# Fitting a minibinder to a CBS domain protein

The surface this minibinder covers is mostly helical, with a loop alongside. It mixes exposed hydrophobic side chains with several arginines and a histidine, and belongs to a CBS domain-containing protein from an unclassified Rhodospirillales bacterium.

Target sequence: MAQSQQTIRSVMKSRTAPLATCGAGDTVQTAIELLDRHKVGALPVTDGDGRLVGIISQRDVIRGLAEKQAAVLANPVGSLMTRDVATCTPETEFEAVALLMDARHIRHLPVVEAGRVIDMVSLRDVVAHRMAEAEIEADVLREVARASGGVSAV

The 92-residue starting binder: MKLKIVNMTDEEFLDKIDENDDVYLYNAPDPETGLLFILLIAGVPYFLFRKEDGSFQIAVLEGSDLPPGEEATEEQLEEWKEAAKEFIEENQ

This is the structural model for those sequences.
């Protein structure tokens, strides 16, 4: 059985620089540059106080380019971003995040603490974490079996 | 309906998530089979199993591709879970 009682705090990125975000008034071109520079699939869109007002993703950008071609690059992020955004906290259980991503079919989940966006969890992060948990559990079971002189002594 | 082993590294599998818009995660843990979850990537269902030795087995369901953007129905998910059970019974 997977060990999924961990909280999001245990998988949050250790950062030497602030989380990459953008404002609703930034251009789509600026958002593209940030997505590429930071190697992320989405950016939280925040107001002047760091509160979440939306999310802009590679998918949103591709959709905008498909509809408006290069003209979309000069548009404000706010014209393209997704506004109905689910969030979590550092204390949210990891399994609850995975279930939320399933139920809402979302790829990115902002992490909010004290009213401010402090991180972003991606579907890739969730899958990678589940794979890592399964590897740790298997290693422990093999070590226990080896120490007990059990069936693994074959 | 039959699962087929896929020769793909963990990193290649994770990259598919980033490379595709059309990804749906179905939480379907089954301790008896070792199934962890199913990912529908661009209409193709991928299954991640944890084997008894702790390694991962990635398998794909042949012939069940969905049109891009379509989710699995509850009936399809049950069929996929049965296919996963049969796959494990055959491949031990």
């Amino acid at each position: 059985m997977a060990q999924s009682q961990q909280t999001i705090r245990s998988v949050m990125k250790s950062r030497t620089a602030p989380l990459a975000t953008c404002g609703a008034g930034d251009t789509v071109q600026t958002a593209i540059e940030l997505l590429d520079r930071h190697k992320v699939g989405a950016l939280p869109v925040t107001d002047g106080d760091g509160r979440l007002v939306g999310i802009i993703s590679q998918r949103d950008v591709i959709r905008g380019l498909a509809e408006k071609q290069a003209a979309v690059l000069a548009n404000p992020v706010g014209s393209l971003m997704t506004r109905d955004v689910a969030t979590c906290t550092p204390e949210t259980e990891f399994e609850a995040v995975a279930l939320l991503m399933d139920a809402r079919h979302i790829r990115h989940l902002p992490v909010v603490e004290a009213g401010r966006v402090i991180d972003m969890v991606s579907l890739r992060d969730v899958v990678a974490h589940r794979m890592a948990e399964a590897e740790i559990e298997a290693d422990v079971l093999r070590e226990v079996a080896r120490a007990s002189g059990g069936v693994s002594a074959v | 309906m039959k699962l087929k082993i896929v020769n793909m590294t963990d990193e290649e599998f994770l990259d598919k998530i980033d490379e595709n818009d059309d990804v749906y995660l179905y939480n379907a843990p089954d301790p008896e089979t070792g199934l962890l979850f199913i990912l529908l990537i661009a209409g193709v269902p991928y299954f991640l199993f944890r084997k008894e030795d702790g390694s991962f087995q990635i398998a794909v369901l042949e012939g069940s591709d969905l049109p891009p953007g379509e989710e699995a129905t509850e009936e399809q998910l049950e069929e996929w879970k049965e296919a996963a059970k049969e796959f494990i019974e055959e491949n031990q």

The binder meets this surface with its first helix, a sheet and some loops. Each mutant is built on the best design so far, the incumbent, and compared with it. All structures and binding effects described here are computer predictions, not laboratory measurements.

## 1. Positions 17 and 21

Problem: What do I17F, in the binder's first helix, and D21N, in the following loop, do together?

Solution: Predicted affinity falls sharply, and the mutant is dropped. Originally, Ile17 rests on the target's Leu123, Arg124 and Val127, Asp21 lies against its Arg59, and both make backbone hydrogen bonds to its Arg107. The mutant has no reliable docked arrangement. Phenylalanine may be too bulky here, but neither substitution is tested alone.

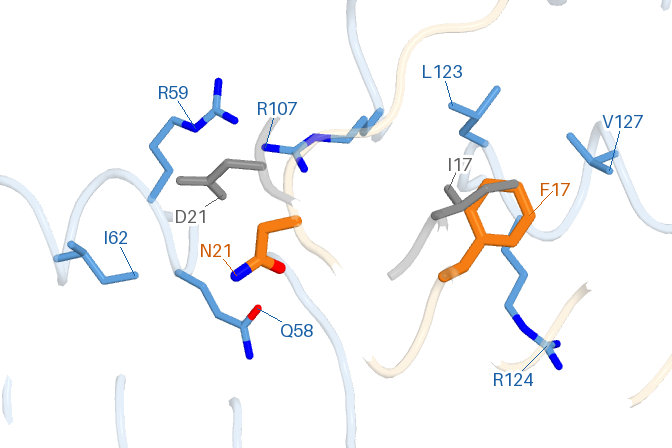
I17F and D21N near the target's Arg59, Arg107, Leu123 and Val127, with old side chains gray, new ones orange and target residues blue. These views use one predicted model apiece and draw its polar contacts as dashes; some don't hold up in repeat predictions, and the text doesn't count them.

## 2. Position 71

Problem: How does reversing a loop charge with E71R affect the binder?

Solution: Computed binding holds level, so the incumbent stays. Like glutamate, the arginine touches and hydrogen-bonds to the target's His105, and it adds a salt bridge to the target's Asp102. Exposed ion pairs compete with water, which may explain the lack of benefit.

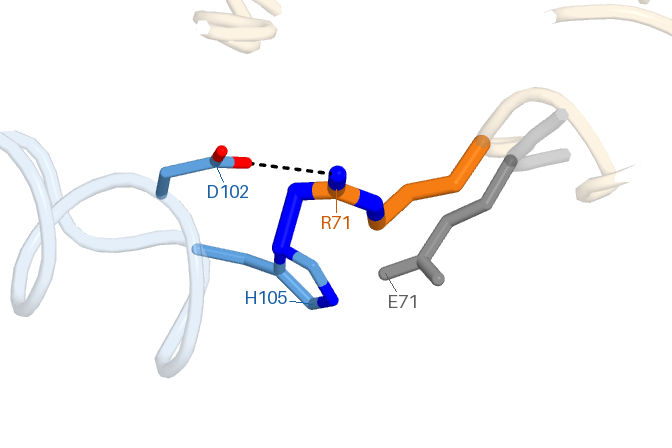
E71R with the target's Asp102 and His105.

## 3. Positions 50 and 71

Problem: What follows from R50H, in the third strand, combined with E71N?

Solution: The modelled interaction is about as strong as before, and neither substitution is kept. His50 still meets the target's Ala134 but lacks arginine's salt bridge to Glu137, while Asn71 only grazes the target's His105. Both lost polar links seem dispensable.

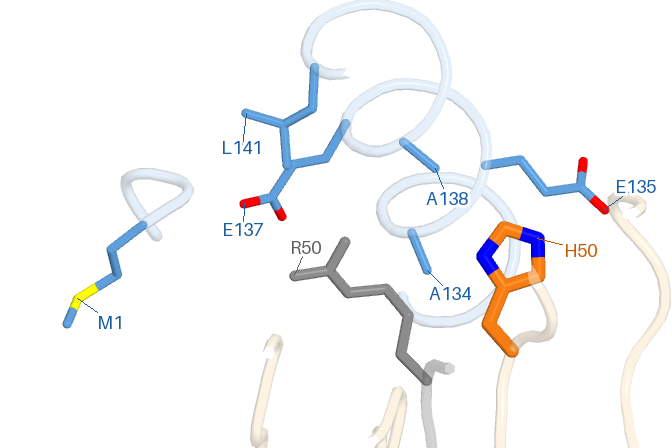
R50H near the target's Ala134, Glu135 and Glu137.

## 4. Positions 24 and 54

Problem: How does the sheet respond to Y24L and G54Y?

Solution: Predicted affinity barely moves, leaving the incumbent in place. Leu24 takes over tyrosine's contact with the target's His105. Tyr54 reaches the target's Ala138 and Leu141, where glycine made little contact, but the binder's Asp53 loses its backbone hydrogen bond to the target's Arg142. Gains and losses may cancel.

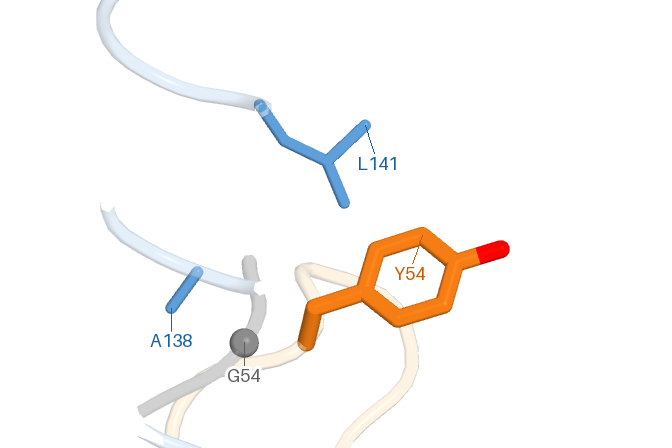
G54Y beside the target's Ala138 and Leu141, with the old binder overlaid on the new pose.

## 5. Position 31

Problem: Does P31A, which removes a loop proline, matter?

Solution: Computed binding is essentially unchanged, and proline stays. Neither residue touches the target consistently, so the position probably contributes little.

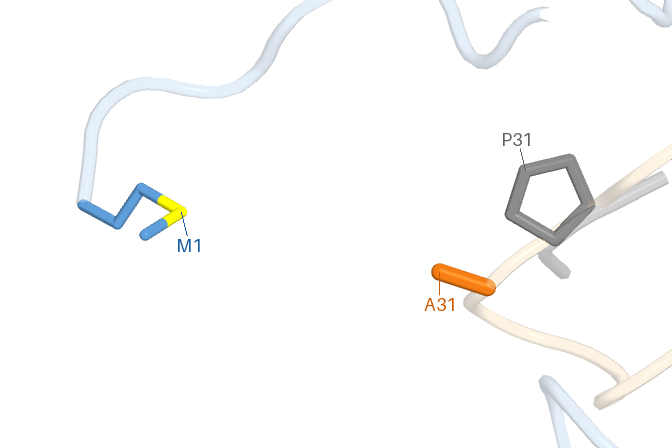
P31A and the target's Met1.

## 6. Positions 23 and 71

Problem: What happens with V23T, in the first strand, plus E71I?

Solution: The modelled interface improves, making this mutant the incumbent. Thr23 sits on the target's Leu123 as valine did, and Ile71 leans on the target's His105 without the old hydrogen bond. The binder's Asp21 and Asp22 gain polar links to the target's Arg59, while its Leu14 and Ile17 lose backbone hydrogen bonds. The loop may settle better, though neither substitution can be credited separately.

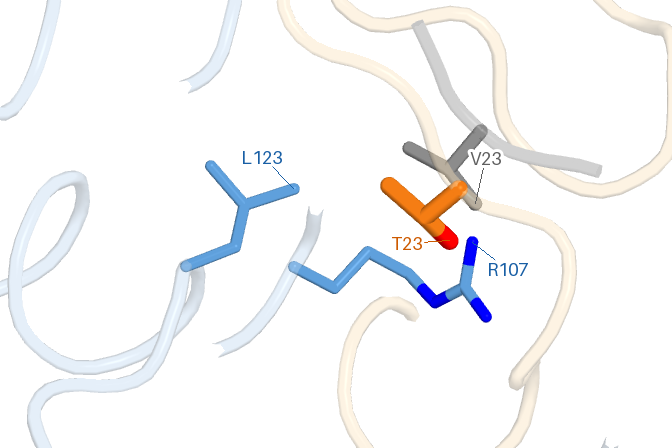
V23T with the target's Arg107 and Leu123.

## 7. Position 21

Problem: What comes of making this loop position hydrophobic with D21V?

Solution: Predicted affinity rises, and Val21 joins the incumbent. Aspartate hydrogen-bonded to the target's Arg59. Valine instead nestles against the target's Gln58 and Ile62, while keeping the backbone hydrogen bond to Arg107. Despite the nearby arginines, this spot appears to suit a compact nonpolar group, which costs less to pull out of water than a carboxylate.

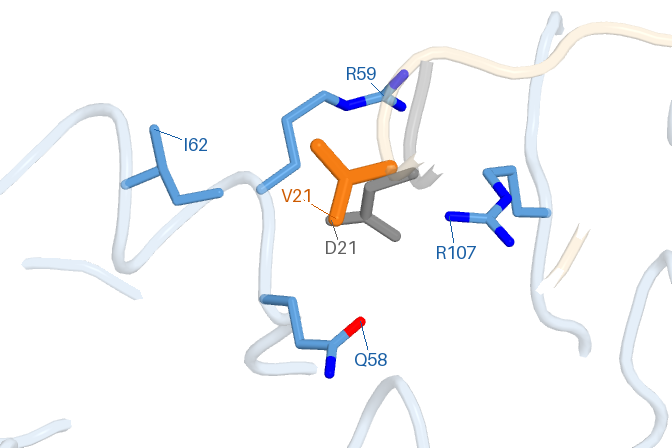
D21V among the target's Gln58, Arg59, Ile62 and Arg107.

## 8. Position 17

Problem: Does the helix distinguish between isomers in I17L?

Solution: Computed binding stays about the same, and isoleucine is retained. Leucine covers the same target residues, Leu123, Arg124 and Val127, although the backbone hydrogen bond to Arg107 disappears. An aliphatic side chain of this size seems sufficient.

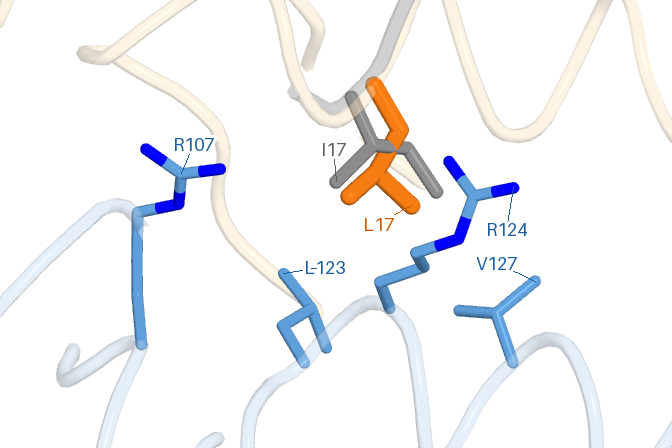
I17L against the target's Arg107, Leu123, Arg124 and Val127.

## 9. Positions 23 and 27

Problem: What is the effect of T23W together with the loop substitution N27H?

Solution: The modelled interaction gets much weaker, so both are discarded. Trp23 contacts the target's His105 instead of Leu123. His27 touches the target's Leu99 and Asp102 but lacks asparagine's hydrogen bonds to Asp102 and Arg130. The large indole may not fit threonine's site, or the lost bonds may matter, or both.

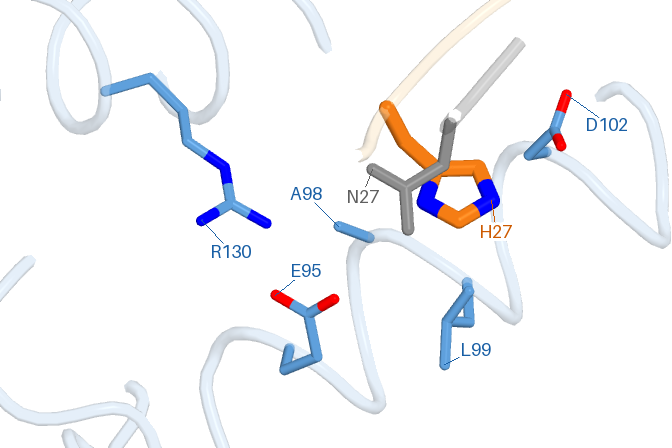
N27H near the target's Leu99, Asp102 and Arg130.

## 10. Positions 22 and 71

Problem: How do two loop aromatics, D22Y and I71H, fare?

Solution: Predicted affinity shows no real change, and the incumbent stands. Tyr22 lies against the target's Arg59, replacing a salt bridge, and His71 continues to touch the target's His105. Aromatic rings often pair well with arginine, which could offset the lost charge attraction.

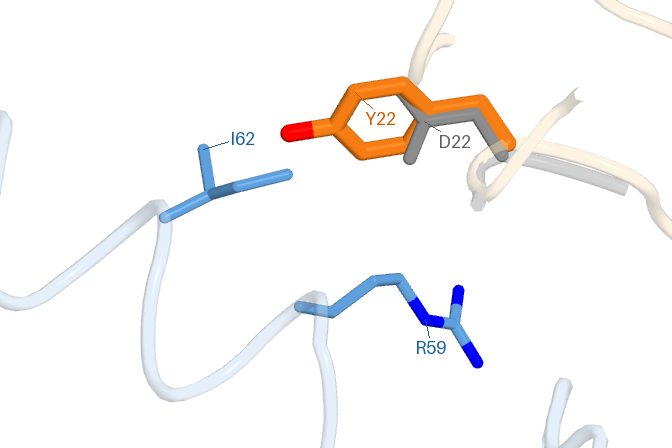
D22Y with the target's Arg59 and Ile62.

## 11. Positions 20 and 71

Problem: What if I71H is paired with the loop substitution N20E?

Solution: The modelled interface is no better or worse, so neither is adopted. Glu20 only brushes the target's Arg107, losing asparagine's backbone hydrogen bond, while His71 again meets the target's His105. An acid placed near an arginine does not necessarily pair with it.

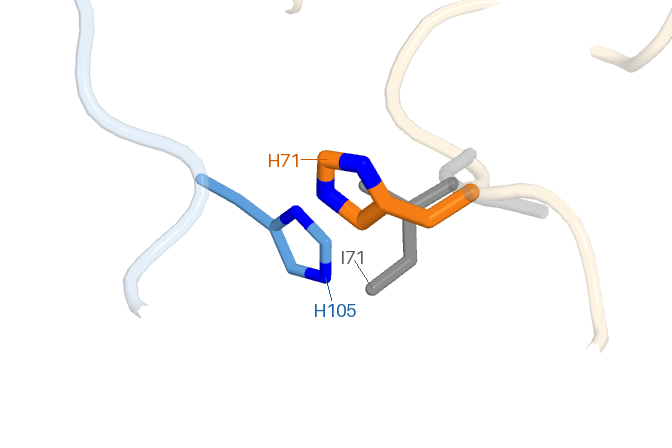
I71H beside the target's His105.

## 12. Positions 36 and 71

Problem: What do L36V, in the second strand, and I71Y bring?

Solution: Computed binding remains level, and the incumbent carries on. Leu36 has no stable target contact in this comparison, and valine scarcely reaches the target's Arg130. Tyr71 rests on the target's His105, as isoleucine does, suggesting an undemanding site.

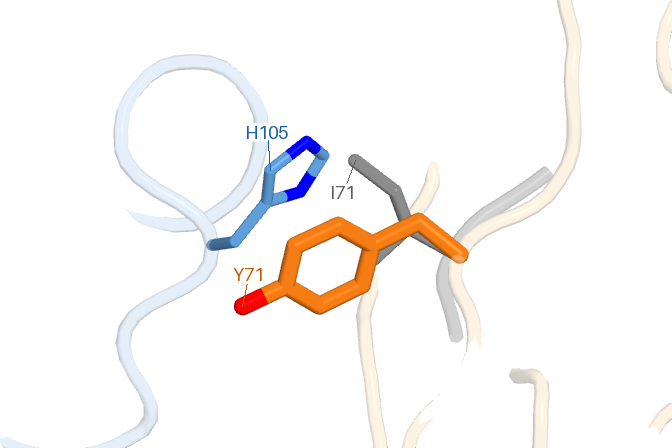
I71Y beside the target's His105.

## 13. Positions 13 and 24

Problem: How does the binder take two acids, F13D in the first helix and Y24E in the first strand?

Solution: The modelled interface deteriorates severely, and the mutant is set aside. In the incumbent, Phe13 contacts the target's Met131, and Tyr24 touches its His105 and hydrogen-bonds to its Arg59. The mutant cannot be placed with any certainty. Replacing hydrophobic rings with charges could disrupt the interface or the binder's fold, and either substitution might be responsible.

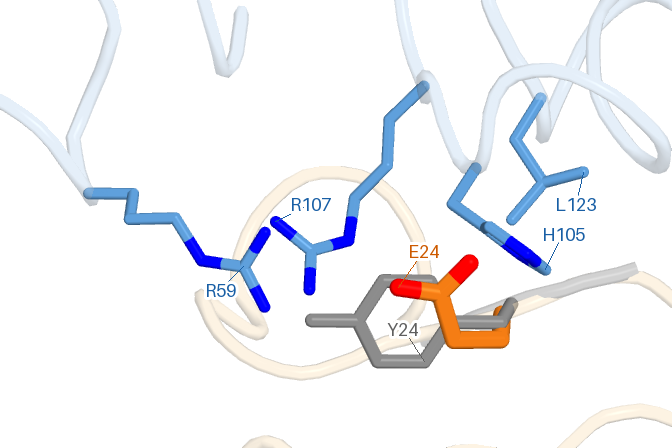
Y24E near the target's Arg59, His105, Arg107 and Leu123.

## 14. Positions 37 and 40

Problem: What results from trimming the second strand with F37V and L40A?

Solution: Computed binding goes up, and both substitutions enter the incumbent. Phe37 touched the target's Val127 and Arg130, whereas valine touches only Arg130. Position 40 has no lasting target contact either way. The contacts do not explain the gain, though less bulk might let the sheet seat more comfortably.

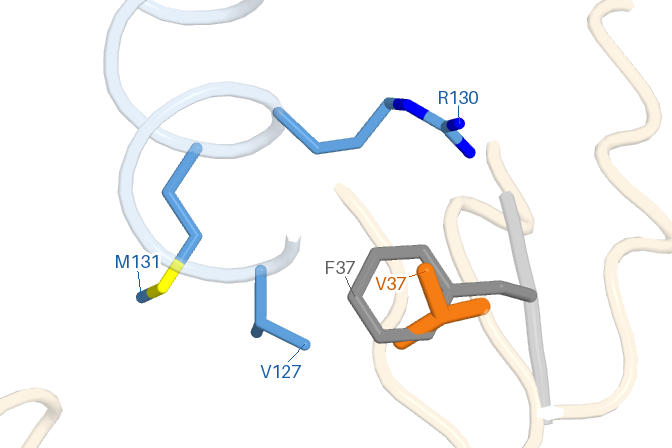
F37V with the target's Val127, Arg130 and Met131.

## 15. Position 87

Problem: Does enlarging a ring in the second helix with F87W make a difference?

Solution: Predicted affinity is much the same, so phenylalanine remains. Both side chains lie away from the target, which probably accounts for the indifference.

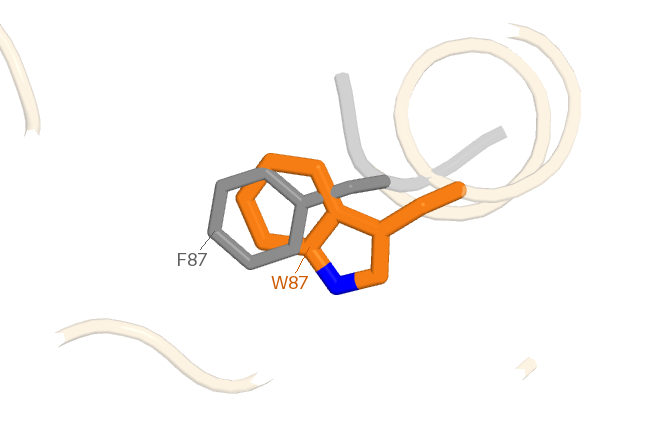
F87W, with no target residue near enough to draw.

## 16. Positions 22 and 25

Problem: What do D22P, in the loop, and L25I, in the first strand, do together?

Solution: The modelled interaction gets weaker, and the incumbent is kept. Pro22 touches the target's Arg59 without a salt bridge. Ile25 keeps the target's Leu123 but trades Ala98 for Met101 and Asp102. The binder's Ile17 and Asn20 lose their backbone hydrogen bonds to the target's Arg107, and its Glu11 loses a salt bridge to Arg124. Since Tyr22 was tolerated, proline's rigidity or isoleucine's branching seems a likelier cause than the missing charge.

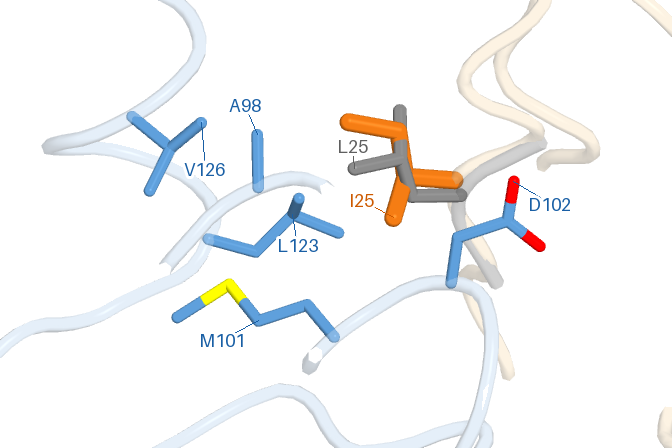
L25I among the target's Ala98, Met101, Asp102 and Leu123.

## 17. Positions 39 and 50

Problem: How do the conservative sheet substitutions L39V and R50K compare with the incumbent?

Solution: Computed binding hardly shifts, and neither is carried forward. The shorter Val39 nearly loses touch with the target's Leu123 and Val127. Lys50 keeps the contact with the target's Ala134 and forms a salt bridge to Glu137 that the incumbent lacks. The two effects may balance.

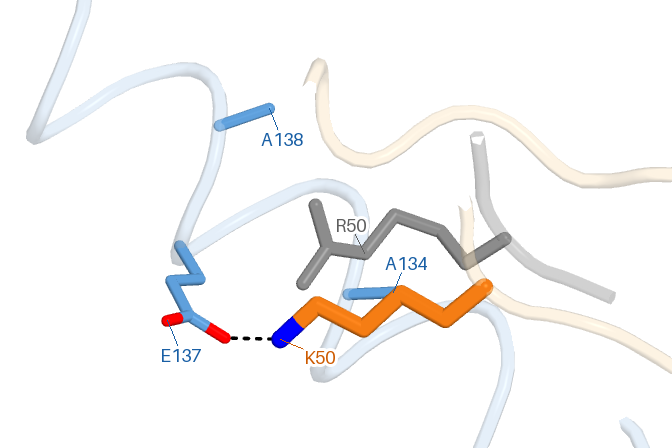
R50K near the target's Ala134, Glu137 and Ala138.

## What the target wants

The best design is mutant 14, carrying D21V, V23T, F37V, L40A and E71I. Its predicted affinity is far above the starting binder's, and its interface is modelled with confidence.

Final sequence: MKLKIVNMTDEEFLDKIDENVDTYLYNAPDPETGLLVILAIAGVPYFLFRKEDGSFQIAVLEGSDLPPGEIATEEQLEEWKEAAKEFIEENQ

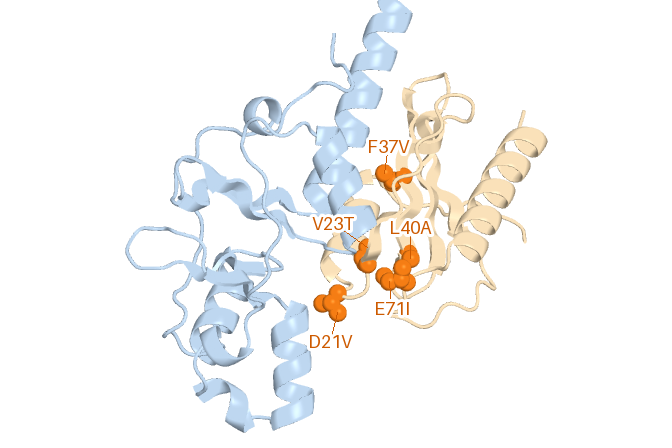
The final complex, with the target pale blue, the binder pale orange and side chains that differ from the start as orange spheres.

The predictions favor hydrophobic coverage of the target's Leu123, Val127, Met131 and Ala134, supplied by the binder's Leu14, Ile17, Leu25, Leu39, Leu48 and Phe56. Around this core, the binder's Glu11, Asp15 and Asp18 pair with the target's Arg124. Its loop backbone hydrogen-bonds to the target's Arg107, and its Asn27 to Asp102 and Arg130. Several of these binder residues were never varied, so their importance is inferred from the structure.

The clearest preference is for a small hydrophobic residue at binder position 21, against the target's Gln58 and Ile62. The models also favor compact side chains at 23, 37 and 40, although these changed only in pairs. Positions 50 and 71 accept varied chemistry, and extra salt bridges there bring no evident gain.

The combinations to avoid, on these predictions, are phenylalanine at 17 with asparagine at 21, tryptophan at 23 with histidine at 27, acids at 13 and 24, and proline at 22 with isoleucine at 25.